Student: Which surface of the target does this nanobody cover?

Tutor: Mostly strands of a bacterial DUF503 domain-containing protein, where hydrophobic side chains lie alongside glutamines, an arginine and several acidic residues. Every structure and binding change here is computed, not measured.

Student: The target sequence is: MNVGVLILILQIPGCSSLKEKRGRLKPLLSRLQKEFKLSAAEVDDHDIWGRTVVACALVSNNAQHTQSALQKVANWVEREWRDMQLEDAQIEII

The starting nanobody is: QVQLVESGGGLVQVGGSLRLSCVVSGSVSNILIMGWYRQAPGKRREMVADITRRGRANYAGSVKGRFTISRDNAKKTSYLQMNNVKPEDTGVYYCRLSSFVDYWGQGTQVTVSS

Backbone model:
Amino acid sequence: MNVGVLILILQIPGCSSLKEKRGRLKPLLSRLQKEFKLSAAEVDDHDIWGRTVVACALVSNNAQHTQSALQKVANWVEREWRDMQLEDAQIEII
Amino acid sequence: QVQLVESGGGLVQVGGSLRLSCVVSGSVSNILIMGWYRQAPGKRREMVADITRRGRANYAGSVKGRFTISRDNAKKTSYLQMNNVKPEDTGVYYCRLSSFVDYWGQGTQVTVSS
């Protein structure tokens, strides 16, 4: 059994309040969960307006396939989620 | 086993400078964010500065313009340059790593005296 974890560090340009951040973050989390059928949540930077740290997780029994799937998620976020700017991504298989 | 070793703390006069270092040892994968937090007696631990792997720094308003954070990714080391220190900078300074697991150092005391 493997757990794949993707950590995303995203810049949130022009964000000026925690309320605004949550409003921009909620659609991203929902889309990640729905589009890729994975768990997603903000795991750090809860009190920071201009940056968020999001974790995505999925369970598998094929580490290489999971690595590839999570890389596709990161690529999709960078390419398609223009509301934020992907600064960094890291994948770990546990 | 991951260890964070802080150094550089001590006594410094108001208006002086001090440089803190945090060296990471052990098996840890890519370190996404390295940071410094501080805690004065009777107060909550507060963020002072952090820096991403690509060098983007974030500072608490109370230290902006006086403190500079940097990191050396090859040495797994972060530095906090504290310039023009004030009495309110007194406290225990903790190194933090953000990766898949949060790691904290044991802290190093900084005391600002007149």

Numbering runs sequentially along each chain, not by an antibody scheme, and all swaps are in the binder. What does p.Leu32Ile + p.Arg96Ser do?

Tutor: Leu32 in CDR1 rests against target Ile7, Ile9 and Gln90, while Arg96 in CDR3 forms a salt bridge with target Asp44. Predicted affinity falls sharply. No reliable binding pose emerges; serine cannot keep the bridge, but either swap could be responsible.

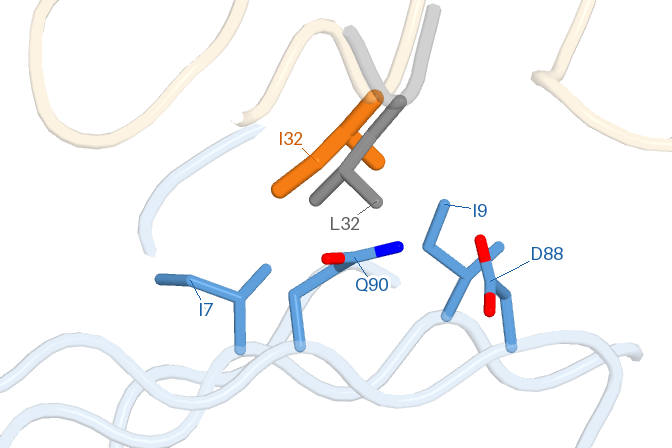
The p.Leu32Ile site by target Ile7, Ile9 and Gln90, with the old side chain gray, the new one orange and target residues blue. These views use one predicted model apiece and draw its polar contacts as dashes; the description keeps to bonds found in a majority of the models.

Student: What about p.Leu32Tyr + p.Asp102His?

Tutor: Leu32 has those same contacts, and Asp102 in CDR3 lies near the like-charged target Asp44. The pair is predicted to bind better and becomes the running best. Tyr32 touches target Ile7, Ile9 and Val53, His102 meets target Asp44, and binder Arg54 gains a salt bridge to target Asp88. Fuller hydrophobic coverage and reduced repulsion may both contribute.

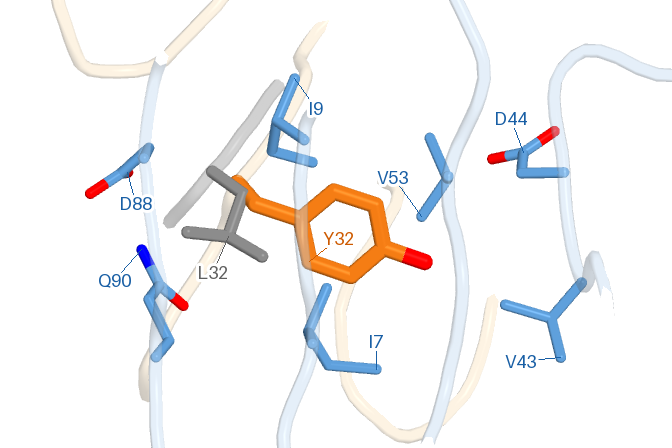
The p.Leu32Tyr site with target Ile7, Ile9 and Val53.

Student: And p.Tyr32Lys + p.Arg54Lys?

Tutor: Tyr32 covers that hydrophobic patch, and Arg54 in CDR2 pairs with target Asp88. This variant badly underperforms in silico. Its placement is uncertain, though burying lysine's charge against the patch is a plausible cost.

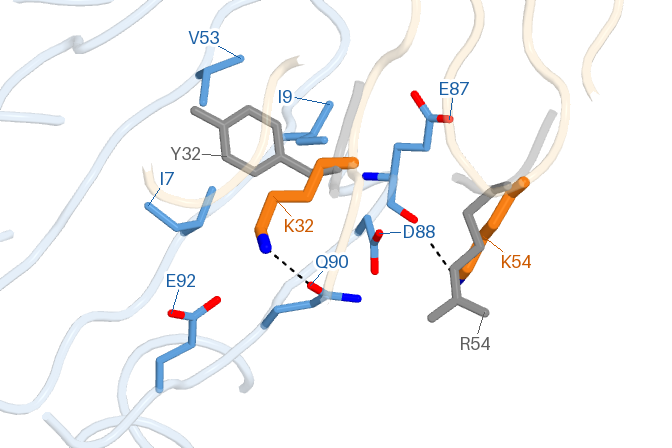
The p.Tyr32Lys + p.Arg54Lys sites with target Ile7, Ile9, Val53 and Asp88.

Student: How does p.Ser29Val + p.Arg53Leu fare?

Tutor: Ser29 in CDR1 grazes target Glu92; Arg53 in CDR2 bridges to target Asp88 and touches Gln90. Predicted affinity falls. Val29 leans on target Glu92 and Leu53 keeps the Gln90 contact, but that packing probably cannot repay the lost salt bridge.

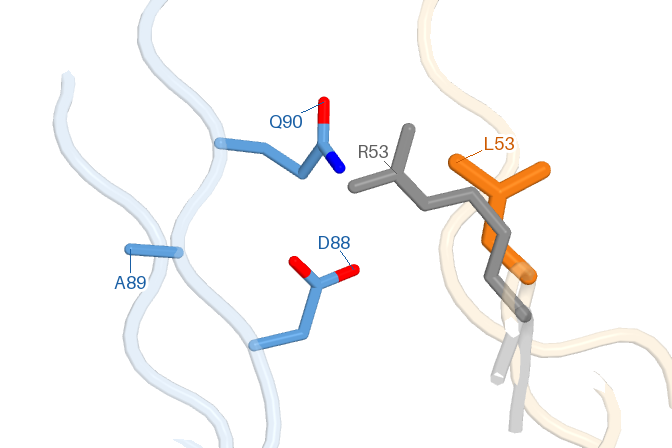
The p.Arg53Leu site with target Asp88 and Gln90.

Student: What happens with p.Ala57Thr + p.Phe100Ile?

Tutor: Ala57 in CDR2 has no lasting target contact, while Phe100 in CDR3 sits against target Val5 and Ile94. The pair is predicted to be beneficial, and both swaps carry forward. Ile100 touches target Val5 and Glu92, and Thr57 still has no steady partner. A smaller hydrophobic side chain may fit better at 100, though an indirect effect of Thr57 remains possible.

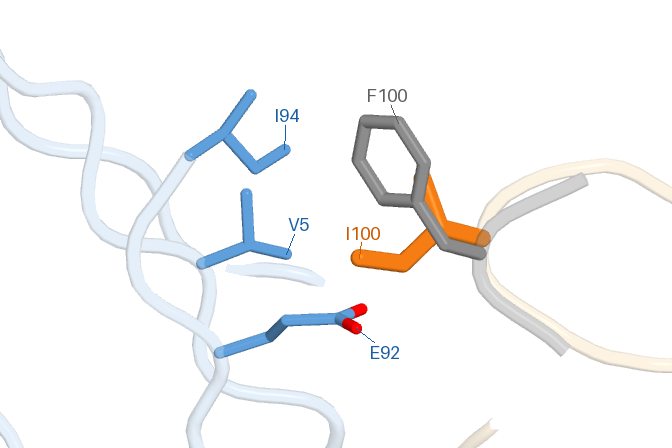
The p.Phe100Ile site with target Val5, Glu92 and Ile94.

Student: And p.Ile33Phe on its own?

Tutor: Ile33 in CDR1 only brushes target Asp45, Arg51 and Val53. The variant is predicted to bind worse. Phe33 presses against those residues and target Ile9, while binder Thr52 stops packing against target Glu87. The ring may crowd a charged area and displace its neighbors, so added contact need not help.

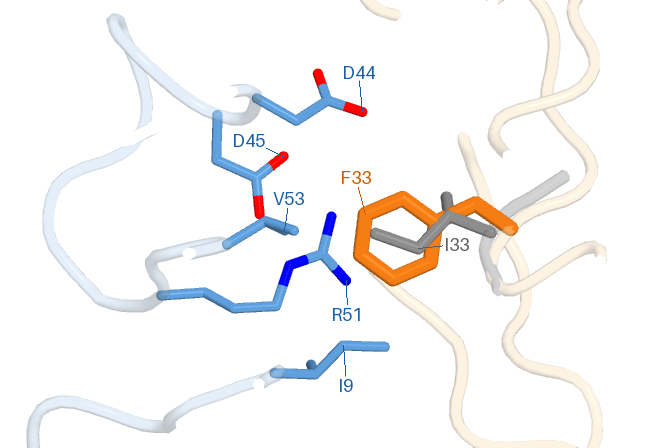
The p.Ile33Phe site with target Ile9, Asp45, Arg51 and Val53.

Student: What does the round with p.Asn30Thr show?

Tutor: Asn30 in CDR1 touches target Gln90 and hydrogen bonds to Glu92. The swap is predicted to be neutral and is not kept. Thr30 preserves both contacts, suggesting either small polar residue serves; an added backbone hydrogen bond to Glu92 brings no evident gain.

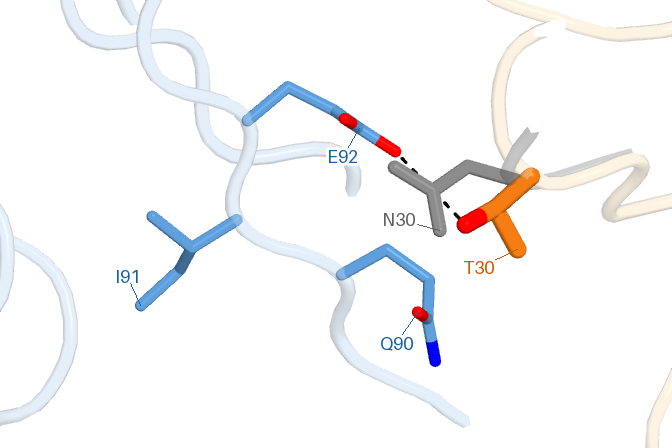
The p.Asn30Thr site with target Gln90 and Glu92.

Student: How about p.Tyr32Leu + p.Thr52Ser?

Tutor: Tyr32 spans target Ile7, Ile9 and Val53; Thr52 in CDR2 packs against and hydrogen bonds to target Glu87. Predicted affinity falls steeply. Leu32 touches target Ile7 and Gln90 but misses Ile9 and Val53, while Ser52 retains only the hydrogen bond. Thinner packing at either site could explain it.

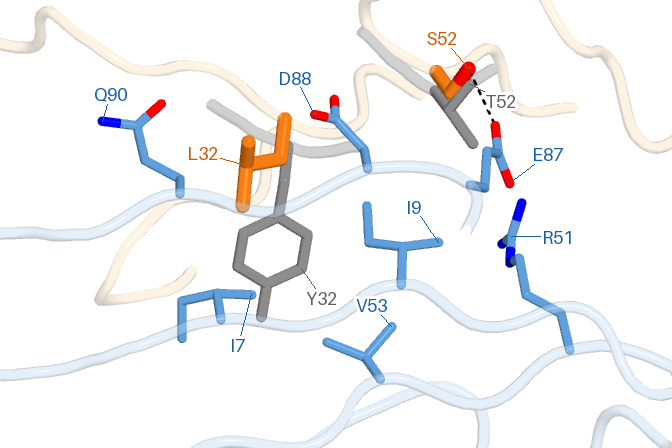
The p.Tyr32Leu + p.Thr52Ser sites with target Ile7, Ile9, Val53 and Glu87.

Student: What about p.Arg56Ser?

Tutor: In the running best, Arg56 in CDR2 lies against target Gln11 and Glu87. The serine variant outperforms it in silico and takes its place. Ser56 hydrogen bonds to Glu87, binder Thr52 gains contact with target Arg51, and Ile100 reaches target Ile94. The short side chain may let the loop settle closer.

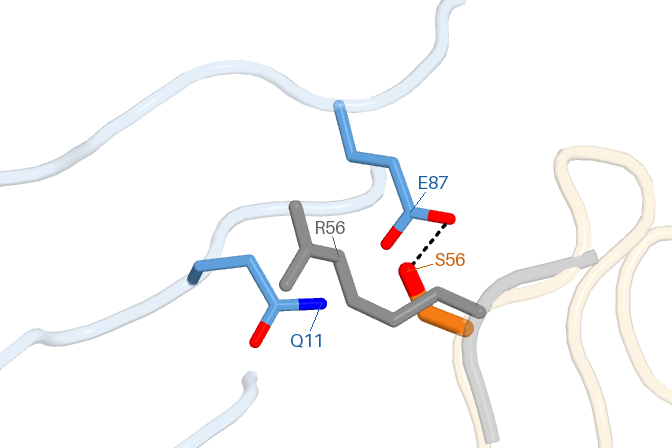
The p.Arg56Ser site with target Gln11 and Glu87.

Student: And p.Ile33Lys + p.Ser98Tyr?

Tutor: Ile33 skims target Asp45, Arg51 and Val53, and Ser98 in CDR3 hydrogen bonds to target Asp44. Predicted affinity holds about level, so neither swap stays. Lys33 forms salt bridges with target Asp44 and Asp45 but sits near the positive Arg51, and Tyr98 rests on Asp44. Binder Arg96 loses its bridge and Ser56 its hydrogen bond, so gains and losses seem to cancel.

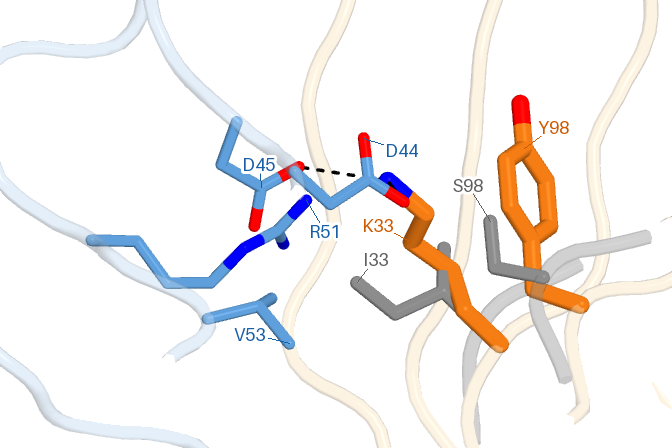
The p.Ile33Lys + p.Ser98Tyr sites with target Asp44, Asp45 and Arg51.

Student: What comes of p.Ser29Arg + p.Ile100Leu?

Tutor: Ser29 now hydrogen bonds to target Glu92, and Ile100 touches target Val5, Glu92 and Ile94. The pair is predicted to bind about equally well, leaving the running best unchanged. Leu100 keeps the same partners, and Arg29 bridges to Glu92, perhaps exchanging one polar contact for another of similar worth.

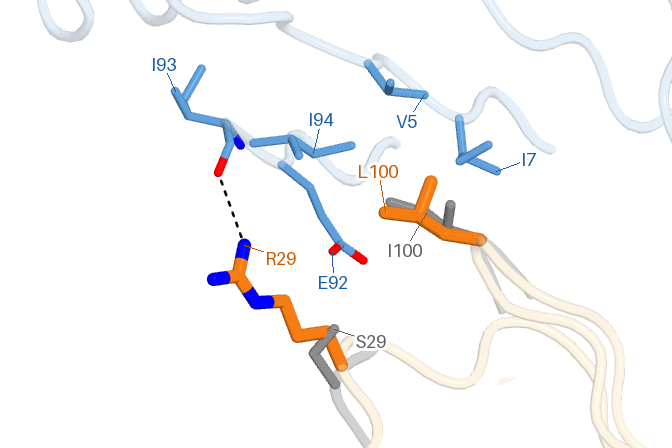
The p.Ser29Arg + p.Ile100Leu sites with target Val5, Glu92 and Ile94.

Student: How does p.Tyr32Asn + p.Thr52Asp do?

Tutor: Tyr32 lies on the hydrophobic patch; Thr52 touches target Arg51 and hydrogen bonds to Glu87. The pair is predicted to be strongly deleterious. There is no dependable pose to inspect, but asparagine probably covers the patch poorly, and aspartate may repel target Glu87.

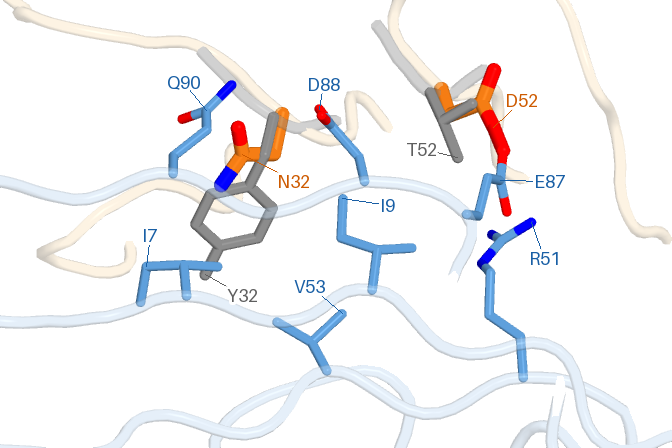
The p.Tyr32Asn + p.Thr52Asp sites with target Ile7, Ile9, Arg51 and Glu87.

Student: And p.Tyr32Ile alone?

Tutor: Again, Tyr32 contacts target Ile7, Ile9 and Val53. This variant is predicted to bind far worse. Ile32 keeps both isoleucines but misses Val53, suggesting that hydrophobicity is insufficient without the ring's reach and shape.

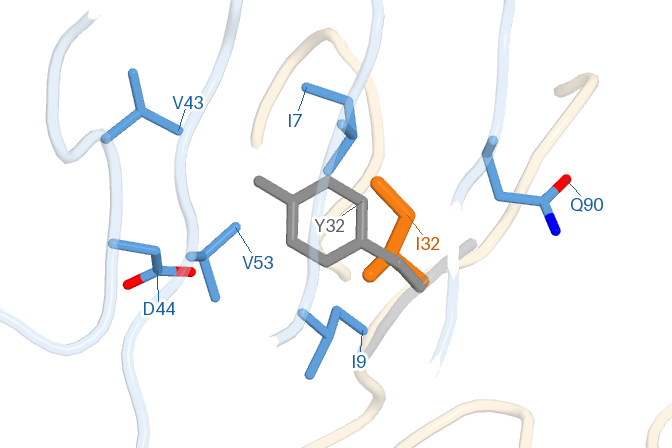
The p.Tyr32Ile site with target Ile7, Ile9 and Val53.

Student: What about p.Asp50Glu + p.Arg54His?

Tutor: Asp50 in CDR2 bridges to target Arg51 near Asp45, and Arg54 rests against target Glu87 and Asp88. Predicted affinity falls a long way. Glu50 keeps the bridge but approaches target Asp44 as well as Asp45, while His54 touches and hydrogen bonds to Asp88. Extra repulsion, or less positive charge beside the target's acids, could be the cause.

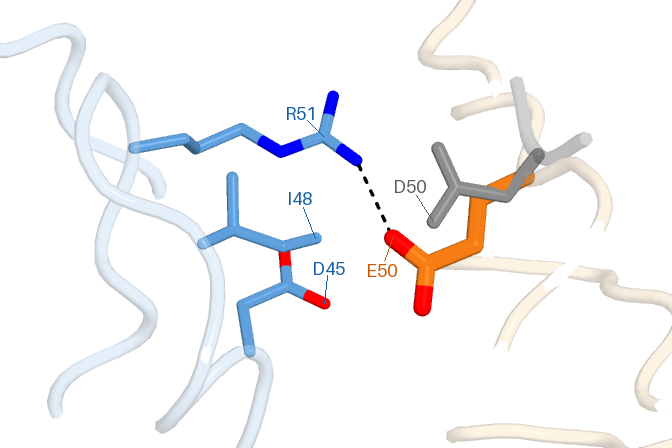
The p.Asp50Glu site with target Asp45, Ile48 and Arg51.

Student: What does p.Tyr32Gln do?

Tutor: It replaces the ring lying across target Ile7, Ile9 and Val53. The variant underperforms in silico by a wide margin. Gln32 touches both isoleucines and hydrogen bonds to target Gln90, which apparently cannot make up for losing the ring and its Val53 contact.

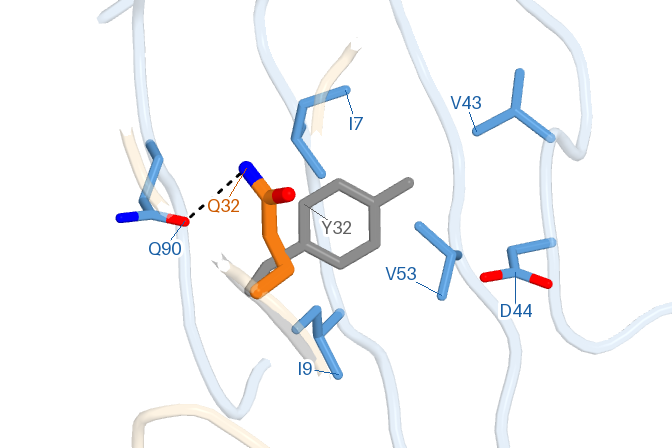
The p.Tyr32Gln site with target Ile7, Ile9, Val53 and Gln90.

Student: And the round with p.Ser29Asn + p.Asn30Tyr?

Tutor: Both old residues hydrogen bond to target Glu92, and Asn30 also touches target Gln90. The pair is predicted to be neutral and is not carried forward. Asn29 has no stable partner, while Tyr30 lies against Gln90 and Glu92, so packing may offset the lost hydrogen bonds.

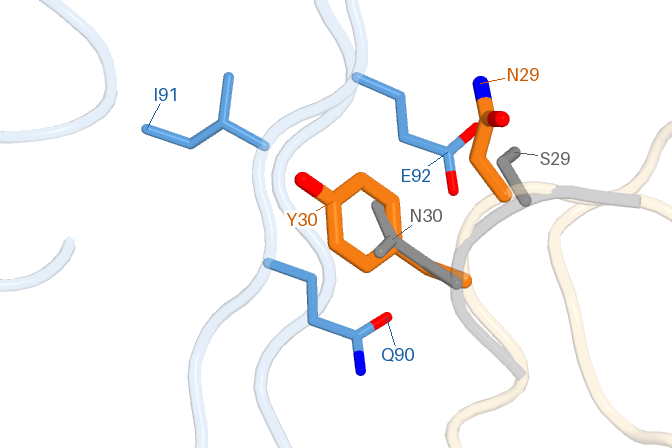
The p.Ser29Asn + p.Asn30Tyr sites with target Gln90 and Glu92.

Student: How about p.Ser29Lys + p.Asp50Trp?

Tutor: Ser29 hydrogen bonds to target Glu92, and Asp50 pairs with target Arg51. Predicted affinity falls sharply. The complex cannot be placed with confidence. Since position 29 tolerates arginine in another pair, the likelier cause is tryptophan, which adds bulk and removes the salt bridge.

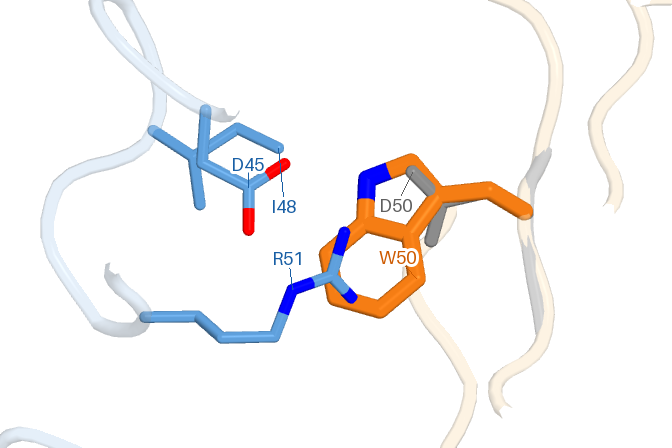
The p.Asp50Trp site, laid onto the earlier design's pose, with target Asp45, Ile48 and Arg51.

Student: Which design is best overall?

Tutor: The one carrying p.Leu32Tyr + p.Arg56Ser + p.Ala57Thr + p.Phe100Ile + p.Asp102His. It is predicted to bind far better than the start, with a confidently modelled interface.

Its sequence is: QVQLVESGGGLVQVGGSLRLSCVVSGSVSNIYIMGWYRQAPGKRREMVADITRRGSTNYAGSVKGRFTISRDNAKKTSYLQMNNVKPEDTGVYYCRLSSIVHYWGQGTQVTVSS

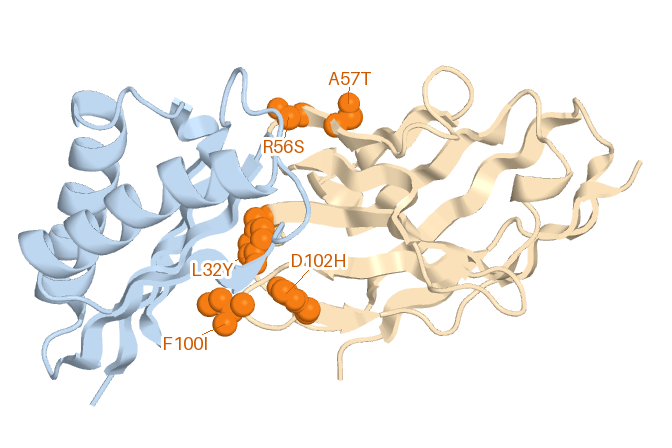
The whole final complex, with the target pale blue, the binder pale orange and side chains that differ from the start as orange spheres.

Student: So what does this target want from a binder?

Tutor: Most clearly, the predictions favor tyrosine at binder position 32, spanning target Ile7, Ile9 and Val53. Isoleucine and glutamine each fall far short there in silico, though other aromatic residues are untested. At 100, the predictions suit isoleucine or leucine against target Val5 and Ile94.

Around that packing, they favor matched polar contacts. Binder Asp50 pairs with target Arg51, while Thr52 and a short Ser56 hydrogen bond to target Glu87. Binder Arg53 and Arg54 meet target Asp88, and binder Arg96, Ser98 and His102 gather at target Asp44. Most of these positions change only in paired swaps, so their individual worth is inferred. Binder positions 29 and 30, near target Glu92, appear more permissive.

The predictions argue against phenylalanine at 33 and, less certainly, against larger residues at 50, acids facing target Asp44 or Glu87, and giving up the salt bridges at 53 and 96. They favor new contacts that leave the existing packing and charge pairs largely intact.